User: The target is a bacterial ferredoxin, and the binder is a nanobody. Residue numbers count straight along each chain.
Target sequence: MKRLEAVRMEQCIGCHSCSLACARLVHKKLSWNTAGIRISSAGGLTTGFEARLCVACDPAPCAEVCPTQALKQRKGGGVIVKHDKCIKCGKCAEVCPVDAIYYETESDLPYLCIHCGRCVPFCPHNCIELREIPTHEEE
Starting nanobody: QVQLQESGGGLVQAGGSLRLSCKASGIHIHNYFMTWYRQAPGKERELVALIKINGHPFTVDSVKGRFTISRDNVQNTVYLEMNNLKPEDTAVYYCNAFDLRYRRYYWGQGTQVTVSS

This is the structural model for those sequences.
């Protein structure tokens, strides 16, 4: 199973190309409001940026609390999103351990990274990658 | 070896209180998000409460205001304070730890909570 990971954020320039690519390629929107990856400053005098995105939980708390299965547990981690089943209750965003489920204000629907990797080529400094998640339970 | 050990379950009358404990060994719980699940006979396991890595709690609506999750990083223990218990809270309660970085997870063996009417 692969997931999107922020692997070299010290090289990030804060351009938001990854977020824009996500919104345009996956959701066909012109704004970041549907992007599953969000970039913010790490704060202080550092040049660092942080990426906030879904971490492909298994079990996924967001799927567990969803009353209609608009978010369903994906085999191997993360969730499948079916917006047509969403009753807009907000519970998935509230429960997310990393706060990476974003409700888009006009549709009132949840958006999160689905680990498709379409944003990866748009980072000019290669800060994000699809990576294999280790499946070993202990070492 | 990682182990999660639940304790504090038992038989209690409706309206009563219990405090469940989940003591971890082999991990430091501050690096994990910690969750309580429960499973009633003949039903699927369901989420009850979790505590995020940053310490913020979440509880499901059916127990909101009655159950409180907390953690003690020094004792490496997660608690579930259960108040105003109802017969529908009867279940085996399980503790779960999940490492977001490596997608490693651990389950406890569970503790039985029985609420008599």
């Amino acid at each position: 199973m692969k997931r999107l990971e922020a692997v070299r954020m010290e090289q990030c320039i804060g351009c938001h190309s990854c977020s824009l690519a996500c919104a345009r390629l996956v959701h066909k929107k012109l704004s970041w409001n549907t992007a599953g990856i969000r970039i913010s400053s790490a704060g202080g005098l550092t040049t660092g940026f942080e990426a906030r995105l879904c971490v492909a939980c298994d079990p996924a708390p967001c799927a567990e609390v969803c009353p209609t299965q608009a978010l369903k547990q994906r085999k191997g981690g993360g969730v499948i999103v079916k917006h047509d089943k969403c009753i807009k209750c907000g519970k998935c965003a509230e429960v997310c351990p990393v706060d990476a489920i974003y409700y888009e204000t006009e549709s009132d629907l949840p958006y999160l990274c689905i680990h498709c990797g379409r944003c990866v080529p748009f980072c000019p400094h290669n800060c994000i990658e699809l990576r294999e998640i280790p499946t070993h339970e202990e070492e | 070896q990682v182990q999660l050990q639940e304790s504090g379950g038992g038989l209690v009358q409706a309206g009563g209180s219990l405090r469940l404990s989940c003591k971890a060994s082999g991990i430091h719980i501050h690096n994990y998000f910690m969750t309580w699940y429960r499973q009633a006979p003949g039903k699927e396991r369901e989420l009850v409460a979790l505590i995020k890595i940053n310490g913020h709690p979440f509880t499901v609506d059916s127990v909101k205001g009655r159950f409180t999750i907390s953690r003690d990083n020094v004792q490496n223990t997660v608690y579930l304070e259960m108040n105003n218990l109802k017969p529908e809270d009867t279940a085996v309660y399980y503790c779960n730890a999940f490492d977001l970085r490596y997608r490693r997870y651990y389950w406890g063996q569970g503790t039985q909570v029985t609420v008599s009417s």
Every structure here is a model, and every verdict on binding is a prediction drawn from a computed interface score, not a measurement. First, a double swap: does Phe33Met with Phe58Asn weaken binding?

Reply: Yes, it is predicted to. Phe33, in CDR1, rests against the target's Cys57, Pro61 and Pro97, while Phe58, in CDR2, covers Val65, Glu94 and Val95. In the variant, neither Met33 nor Asn58 is placed reliably by the model. A likely reason is the loss of two aromatic rings from a largely nonpolar surface, though the pair can't show which loss matters more. The starting design remains the running best.

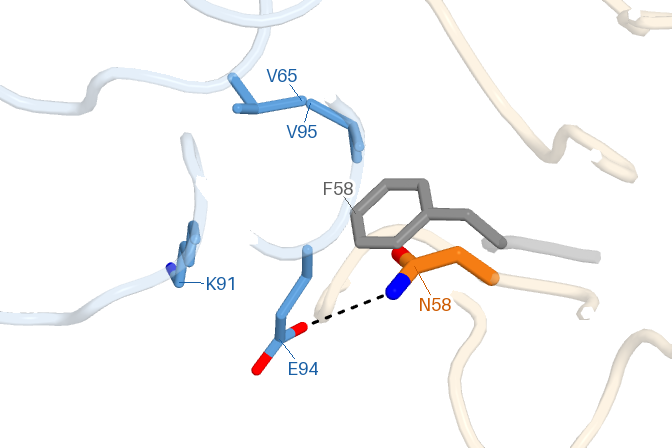
Modelled close-up of Phe58Asn, with the old side chain in gray, the new one in orange and the target's Val65, Lys91, Glu94 and Val95 in blue. The close-ups each come from a single predicted structure, whose polar contacts are dashed; only those that persist from model to model count as bonds in the text.

User: I wonder if you could help me understand the effect of Leu100Phe on how well the binder recognises the target.

Reply: Predicted recognition looks essentially the same. Leu100 sits in CDR3, where its backbone hydrogen-bonds to the target's Arg3 and its side chain touches Val98. Phe100 keeps the backbone bond but leans on Val55 instead. One nonpolar contact replaces another, which probably explains the small effect. The binder's Asn54 also gains a hydrogen bond to Asp99, with no visible benefit to the ranking. The running best is unchanged.

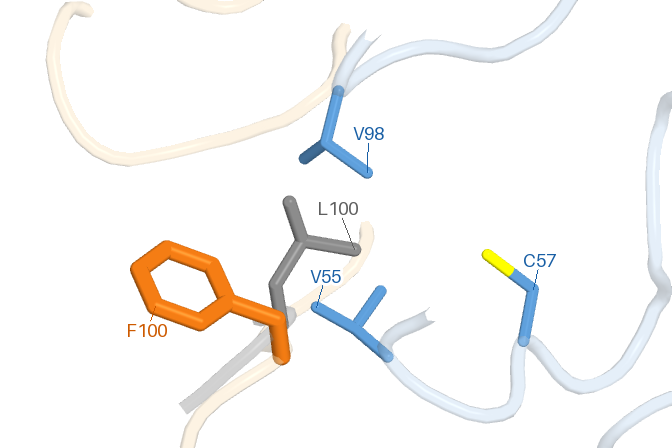
Modelled close-up of Leu100Phe beside the target's Val55, Cys57 and Val98.

User: Had the design carried Leu50Glu and Arg101Lys together, would the binder have held onto the target more firmly?

Reply: No, far less firmly, by prediction. Leu50, in CDR2, lies against the target's Pro61 and Val95, and Arg101, in CDR3, offers a backbone hydrogen bond to Arg3. Neither replacement is placed with confidence. Putting a charged Glu where Leu met two nonpolar residues is a plausible cause, but Arg101Lys changes at the same time, so the blame can't be assigned. Neither swap is kept.

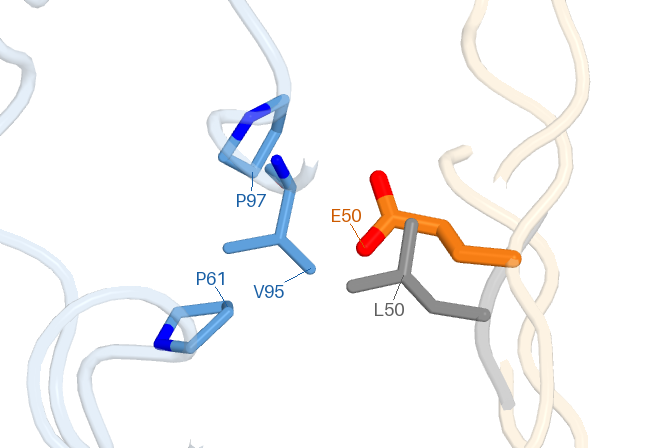
Modelled close-up of Leu50Glu, with the target's Pro61, Val95 and Pro97.

User: Evaluate the effect of Asn54Tyr plus Phe58Tyr on the affinity of the binder for the target.

Reply: Predicted affinity decreases. Both positions are in CDR2. Asn54 only grazes the target's Asp99 to begin with, and Tyr54 finds no lasting contact at all. Tyr58 still covers Glu94 and Val95 but loses Val65, and the binder's Leu47 lets go of Pro61. The contacts are thinner overall, but this pair alone can't say which swap is responsible. The starting design stays the running best.

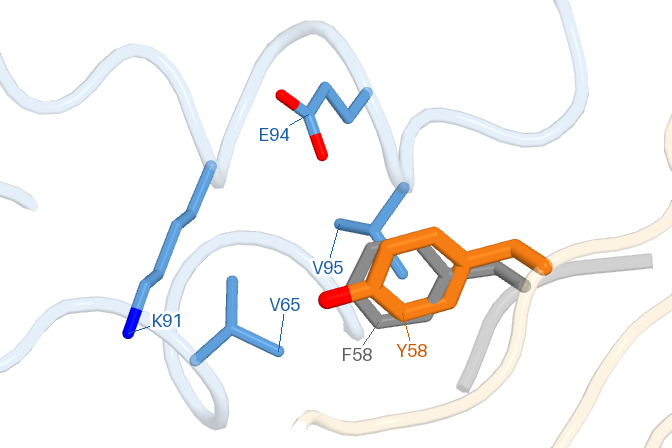
Modelled close-up of Phe58Tyr near the target's Val65, Lys91, Glu94 and Val95.

User: True or false: with Tyr102Val, the binder no longer binds the target as well as the running best.

Reply: False; it is predicted to bind just as well. Tyr102 is in CDR3 and makes only slight contact with the target's Pro134. Val102 does the same. With so little resting on this side chain, it makes sense that trading a large aromatic group for a small nonpolar one changes little. The swap is not carried forward.

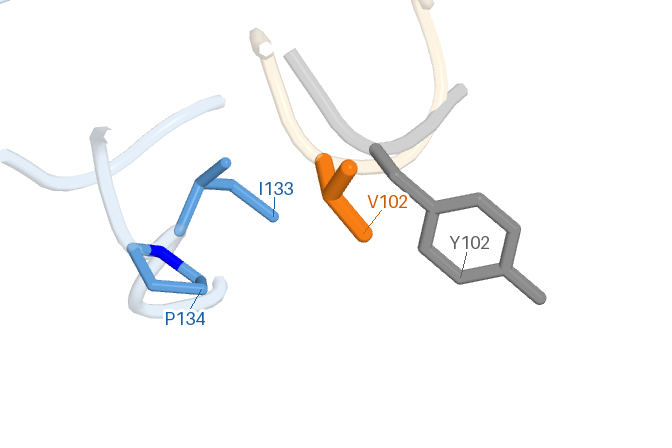
Modelled close-up of Tyr102Val, showing the target's Ile133 and Pro134.

User: Predict the outcome of Arg104Lys on complex formation with the target.

Reply: It is predicted to leave complex formation unaffected. Arg104, in CDR3, lies along Glu138 near the target's C-terminal end. Lys104 gives that up for faint contact with His136 and Glu139. Both side chains are positively charged, which suits this acidic stretch, so the exchange is probably a mild one. The running best is still the starting design.

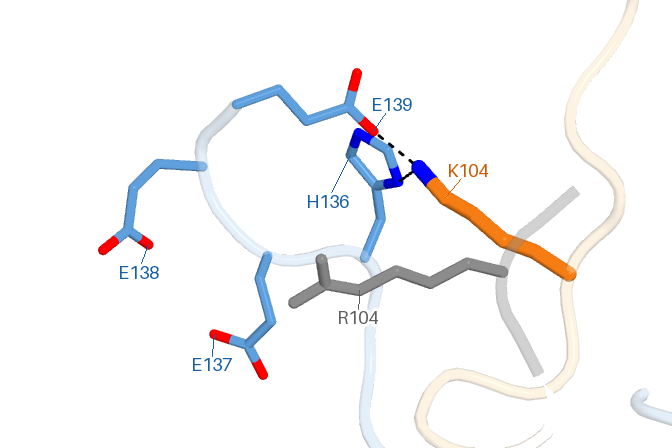
Modelled close-up of Arg104Lys by the target's His136, Glu137, Glu138 and Glu139.

User: Does Lys52Met weaken binding?

Reply: Yes, it does, and by a wide margin in the predictions. Lys52, in CDR2, does several jobs: its side chain hydrogen-bonds to the backbone of the target's Glu94 and Cys96, lies against Pro97 and forms a salt bridge with Asp99. Met52 is not placed reliably. Met is similar in length but carries no charge, so it cannot replace the salt bridge, which probably accounts for much of the loss. Lys52 stays.

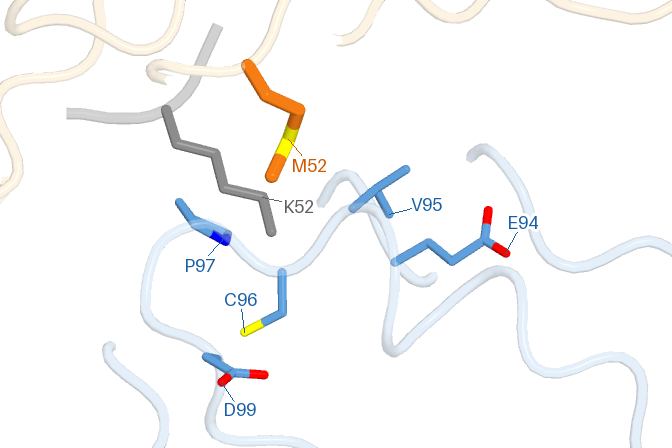
Modelled close-up of Lys52Met, with the target's Glu94, Val95, Cys96, Pro97 and Asp99.

User: I wonder if you could help me understand the effect of Phe33Asn with Phe58Thr on how well the binder recognises the target.

Reply: Recognition is predicted to suffer badly. These are the two aromatic positions from the first variant: Phe33 against the target's Cys57, Pro61 and Pro97, and Phe58 against Val65, Glu94 and Val95. Asn33 and Thr58 are both smaller and polar, and the model settles on a position for neither. Losing both rings again looks costly, though the two effects remain tangled. The starting Phe residues are retained.

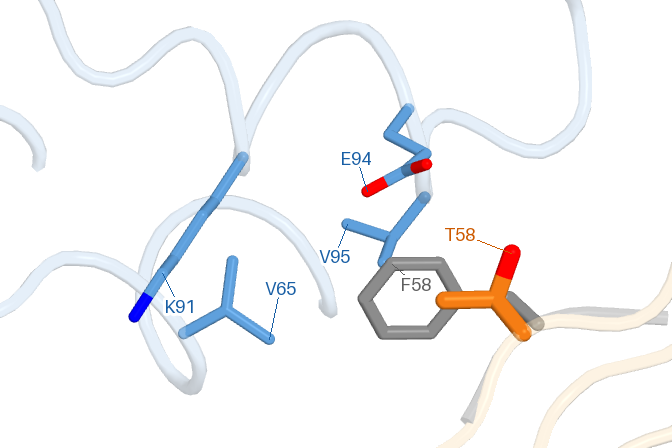
Modelled close-up of Phe58Thr against the target's Val65, Lys91, Glu94 and Val95.

User: Had the design carried Arg101Asp, would the binder have held onto the target more firmly?

Reply: Yes, more firmly, according to the prediction. Arg101, in CDR3, makes a backbone hydrogen bond to the target's Arg3. Asp101 loses that bond and touches Arg3 and Ile133 only lightly, so the contact list alone doesn't explain the gain. Charge may: the swap replaces a positive side chain near a positive target residue with a negative one. The binder's Trp107 also picks up contact with Pro59. Arg101Asp is carried forward in the new running best.

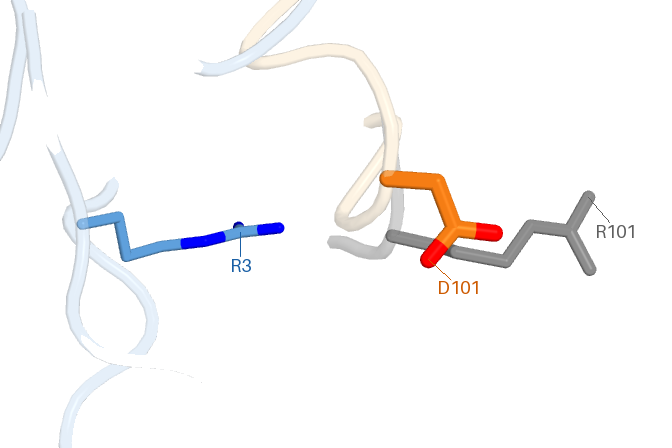
Modelled close-up of Arg101Asp beside the target's Arg3.

User: Evaluate the effect of Phe98Tyr plus Leu100Ile, added to that design, on the affinity of the binder for the target.

Reply: There is no discernible effect on predicted affinity. Both residues are in CDR3. Tyr98 keeps Phe98's contact with the target's Cys57, and Ile100 keeps both Leu100's contact with Val55 and the backbone hydrogen bond to Arg3. The binder's Tyr37 does lose its contact with Pro59. Each new side chain resembles the old one in size and character, which fits the flat result. The Arg101Asp design remains the running best.

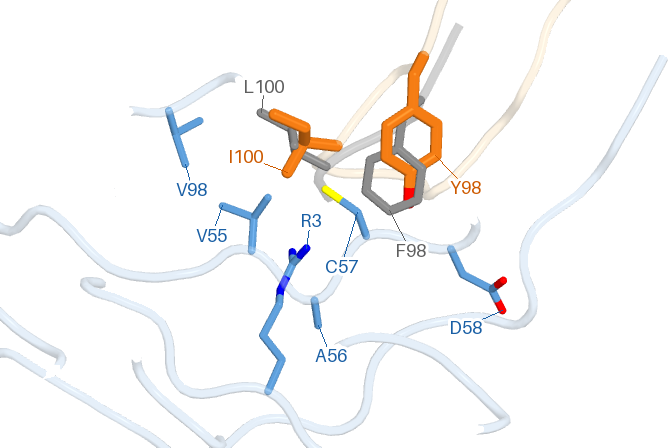
Modelled close-up of Phe98Tyr and Leu100Ile, with the target's Arg3, Val55, Ala56, Cys57, Asp58 and Val98.

User: True or false: with Phe33Tyr and Phe58Tyr, the binder no longer binds the target as well as the running best.

Reply: False; it is predicted to bind better now. Tyr33 keeps the contacts Phe33 has in this design, with the target's Cys57 and Pro97, and Tyr58 keeps Val65, Glu94 and Val95. Both positions therefore stay aromatic while gaining a polar hydroxyl. Elsewhere, the binder's Tyr105 gains a hydrogen bond to the backbone of Asp58, while Leu47 loses Pro61. The contacts don't reveal which swap helps. Both join Arg101Asp in the new running best.

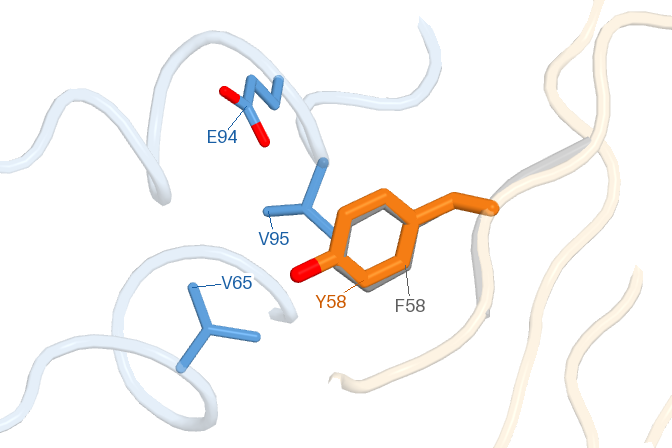
Modelled close-up of Phe58Tyr, showing the target's Val65, Glu94 and Val95.

User: Predict the outcome of Asn54Phe on complex formation with the target.

Reply: Complex formation is predicted to be disfavoured. In the running best, Asn54 hydrogen-bonds to the target's Asp99. Phe54 has no polar group to offer Asp99 and only brushes the target's Arg52 and Val98. Losing that hydrogen bond is the likely cost. Since Phe54 is tested alone here, the earlier Asn54Tyr pair looks more likely to have suffered at position 54 too, though that isn't proven. Asn54 stays.

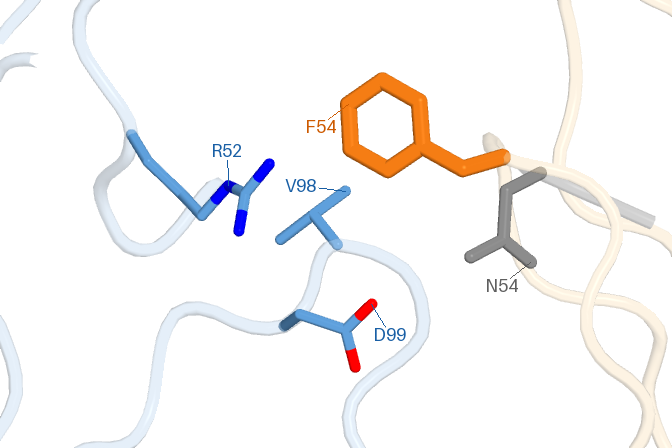
Modelled close-up of Asn54Phe near the target's Arg52, Val98 and Asp99.

User: Does Phe98Tyr, this time alone, weaken binding?

Reply: No, predicted binding looks unaffected. Phe98 touches the target's Val55 and Cys57. Tyr98 gives up Val55, keeps Cys57 and adds a hydrogen bond to the backbone of Ala56, while the binder's Asp101 gains a backbone hydrogen bond to Arg3. A polar contact gained for a nonpolar one lost may roughly balance. The running best keeps Phe98.

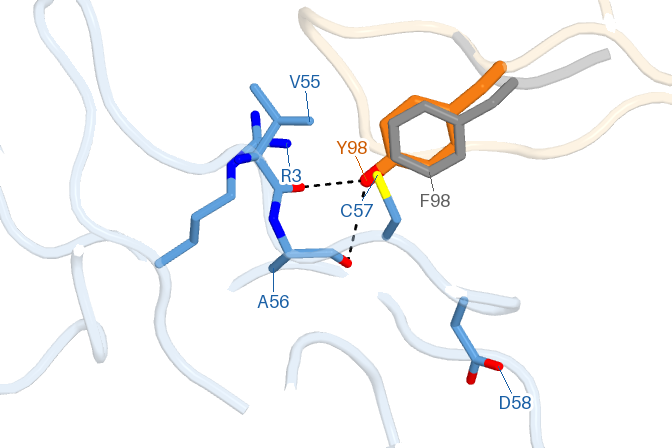
Modelled close-up of Phe98Tyr, with the target's Arg3, Val55, Ala56, Cys57 and Asp58.

User: I wonder if you could help me understand the effect of Tyr105Arg with Tyr106Phe on how well the binder recognises the target.

Reply: Predicted recognition looks essentially the same. In CDR3, Tyr105 lies against the target's Asp58 and hydrogen-bonds to its backbone. Arg105 keeps both contacts, reaches Pro59 and adds a salt bridge to Asp58, as its positive charge allows. Residue 106 has no lasting target contact before or after. The binder's Phe98 loses Val55, which may offset some of the gain, but the contacts don't settle why the total stays level. Neither swap is kept.

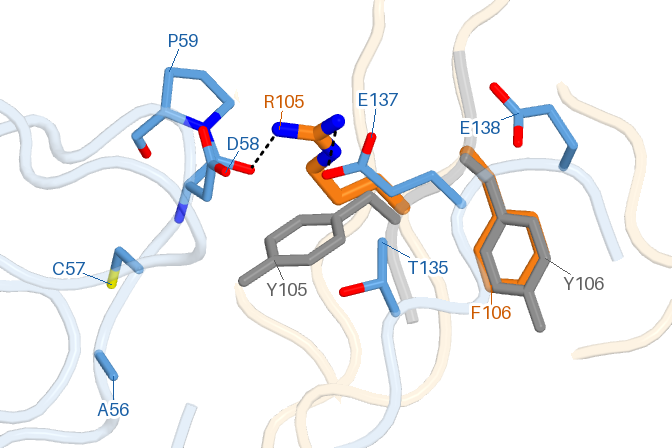
Modelled close-up of Tyr105Arg and Tyr106Phe around the target's Ala56, Cys57, Asp58, Pro59, Thr135, Glu137 and Glu138.

User: Had the design carried Arg103Tyr, would the binder have held onto the target more firmly?

Reply: Yes, more firmly, by prediction. In the running best, Arg103, in CDR3, touches only the target's Ile133. Tyr103 spreads over Arg3, Ala56, Ile133 and Pro134 and hydrogen-bonds to the backbone of Ala56. Its aromatic ring probably suits this mostly nonpolar patch better than a charged chain does, enough to outweigh Phe98's lost contact with Cys57. The new running best carries Arg101Asp, Phe33Tyr, Phe58Tyr and Arg103Tyr.

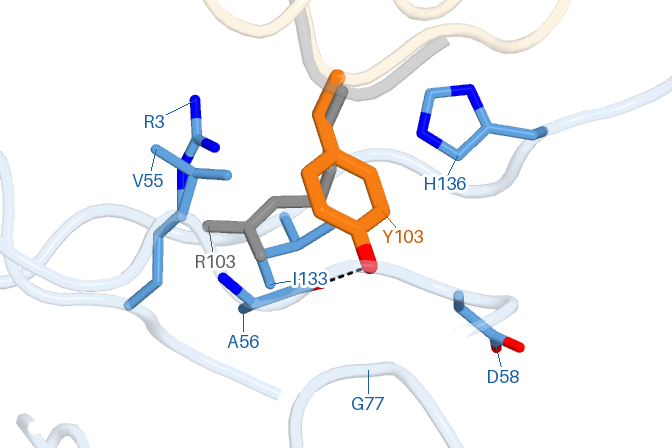
Modelled close-up of Arg103Tyr, with the target's Arg3, Val55, Ala56, Asp58, Gly77, Ile133 and His136.

User: Evaluate the effect of Leu100Thr plus Tyr103Arg on the affinity of the binder for the target.

Reply: Predicted affinity decreases. Thr100 preserves Leu100's contacts, namely the backbone hydrogen bond to the target's Arg3 and the touch on Val55. Arg103 still hydrogen-bonds to the backbone of Ala56 and meets Ile133, but loses Arg3, Pro134 and the side-chain contact with Ala56. That makes the return to Arg103 the natural suspect, though Leu100Thr would need testing alone to be sure. The running best keeps Leu100 and Tyr103.

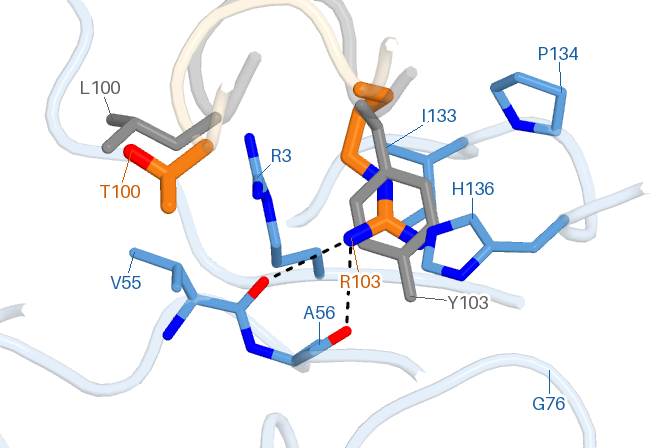
Modelled close-up of Tyr103Arg and Leu100Thr, with the target's Arg3, Val55, Ala56, Gly76, Ile133, Pro134 and His136.

User: True or false: with Leu100Thr alone, the binder no longer binds the target as well as the running best.

Reply: False; it is predicted to bind just as well. Thr100 again keeps the backbone hydrogen bond to Arg3 and the contact with Val55; the only loss is the binder's Ile53 letting go of the target's Val98. Thr is smaller and more polar than Leu, yet the main contacts survive. This points to Tyr103Arg as the source of the previous variant's loss. Leu100 stays.

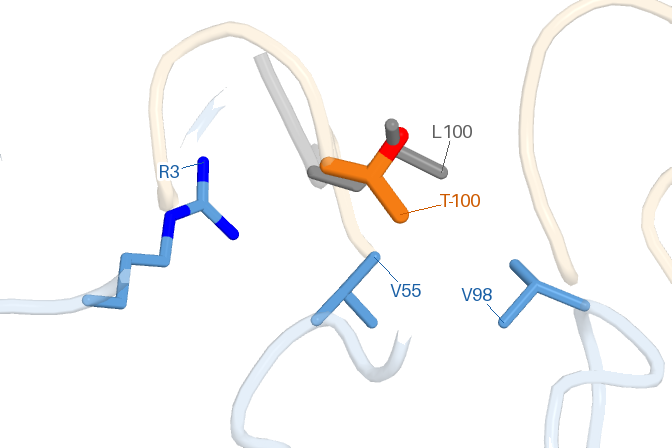
Modelled close-up of Leu100Thr by the target's Arg3, Val55 and Val98.

User: Which design comes out best overall, then?

Reply: The one carrying Phe33Tyr, Phe58Tyr, Arg101Asp and Arg103Tyr. It is predicted to bind far better than the starting design, though confidence in its modelled interface is only moderate.
Best design: QVQLQESGGGLVQAGGSLRLSCKASGIHIHNYYMTWYRQAPGKERELVALIKINGHPYTVDSVKGRFTISRDNVQNTVYLEMNNLKPEDTAVYYCNAFDLDYYRYYWGQGTQVTVSS

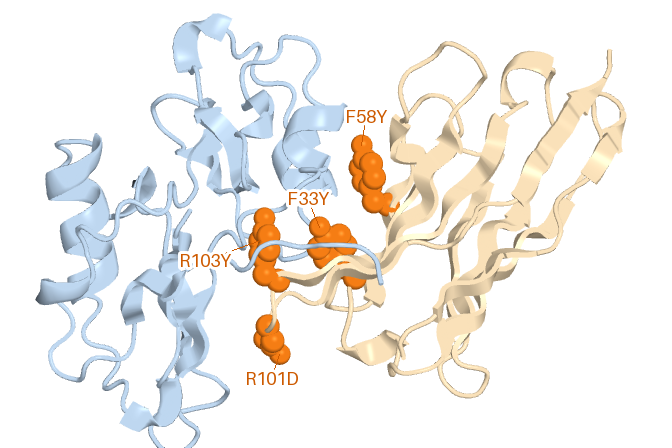
The whole modelled complex, with the target in pale blue, the binder in pale orange and the side chains that differ from the start as orange spheres.

User: So what does this target want from a binder?

Reply: The predictions favor aromatic side chains at 33 and 58, facing the target's Cys57 and Pro97, and Glu94 and Val95. Tyr at both beats Phe at both, while the smaller or non-aromatic pairs do worse; no variant separates the two positions.

They favor Lys at 52, where a positive charge meets Asp99, and Asn at 54, which hydrogen-bonds to the same residue. Phe at 54 does worse alone, and Tyr does worse alongside Phe58Tyr. Leu50 suits Pro61 and Val95; Glu there looks risky, though it was only tried with Arg101Lys.

In CDR3, they favor Asp at 101, near the positive Arg3, and Tyr at 103, across Ala56, Ile133 and Pro134. Other positions are more forgiving: 98 accepts Phe or Tyr, 100 accepts several side chains while its backbone holds Arg3, and 102 and 104 tolerate the single swaps tried. Arg at 105 also passes, though only tested with Tyr106Phe.

What to avoid, then, is stripping the rings from 33 and 58 together, removing the charge at 52, placing a bulky aromatic at 54, or returning Arg to 103.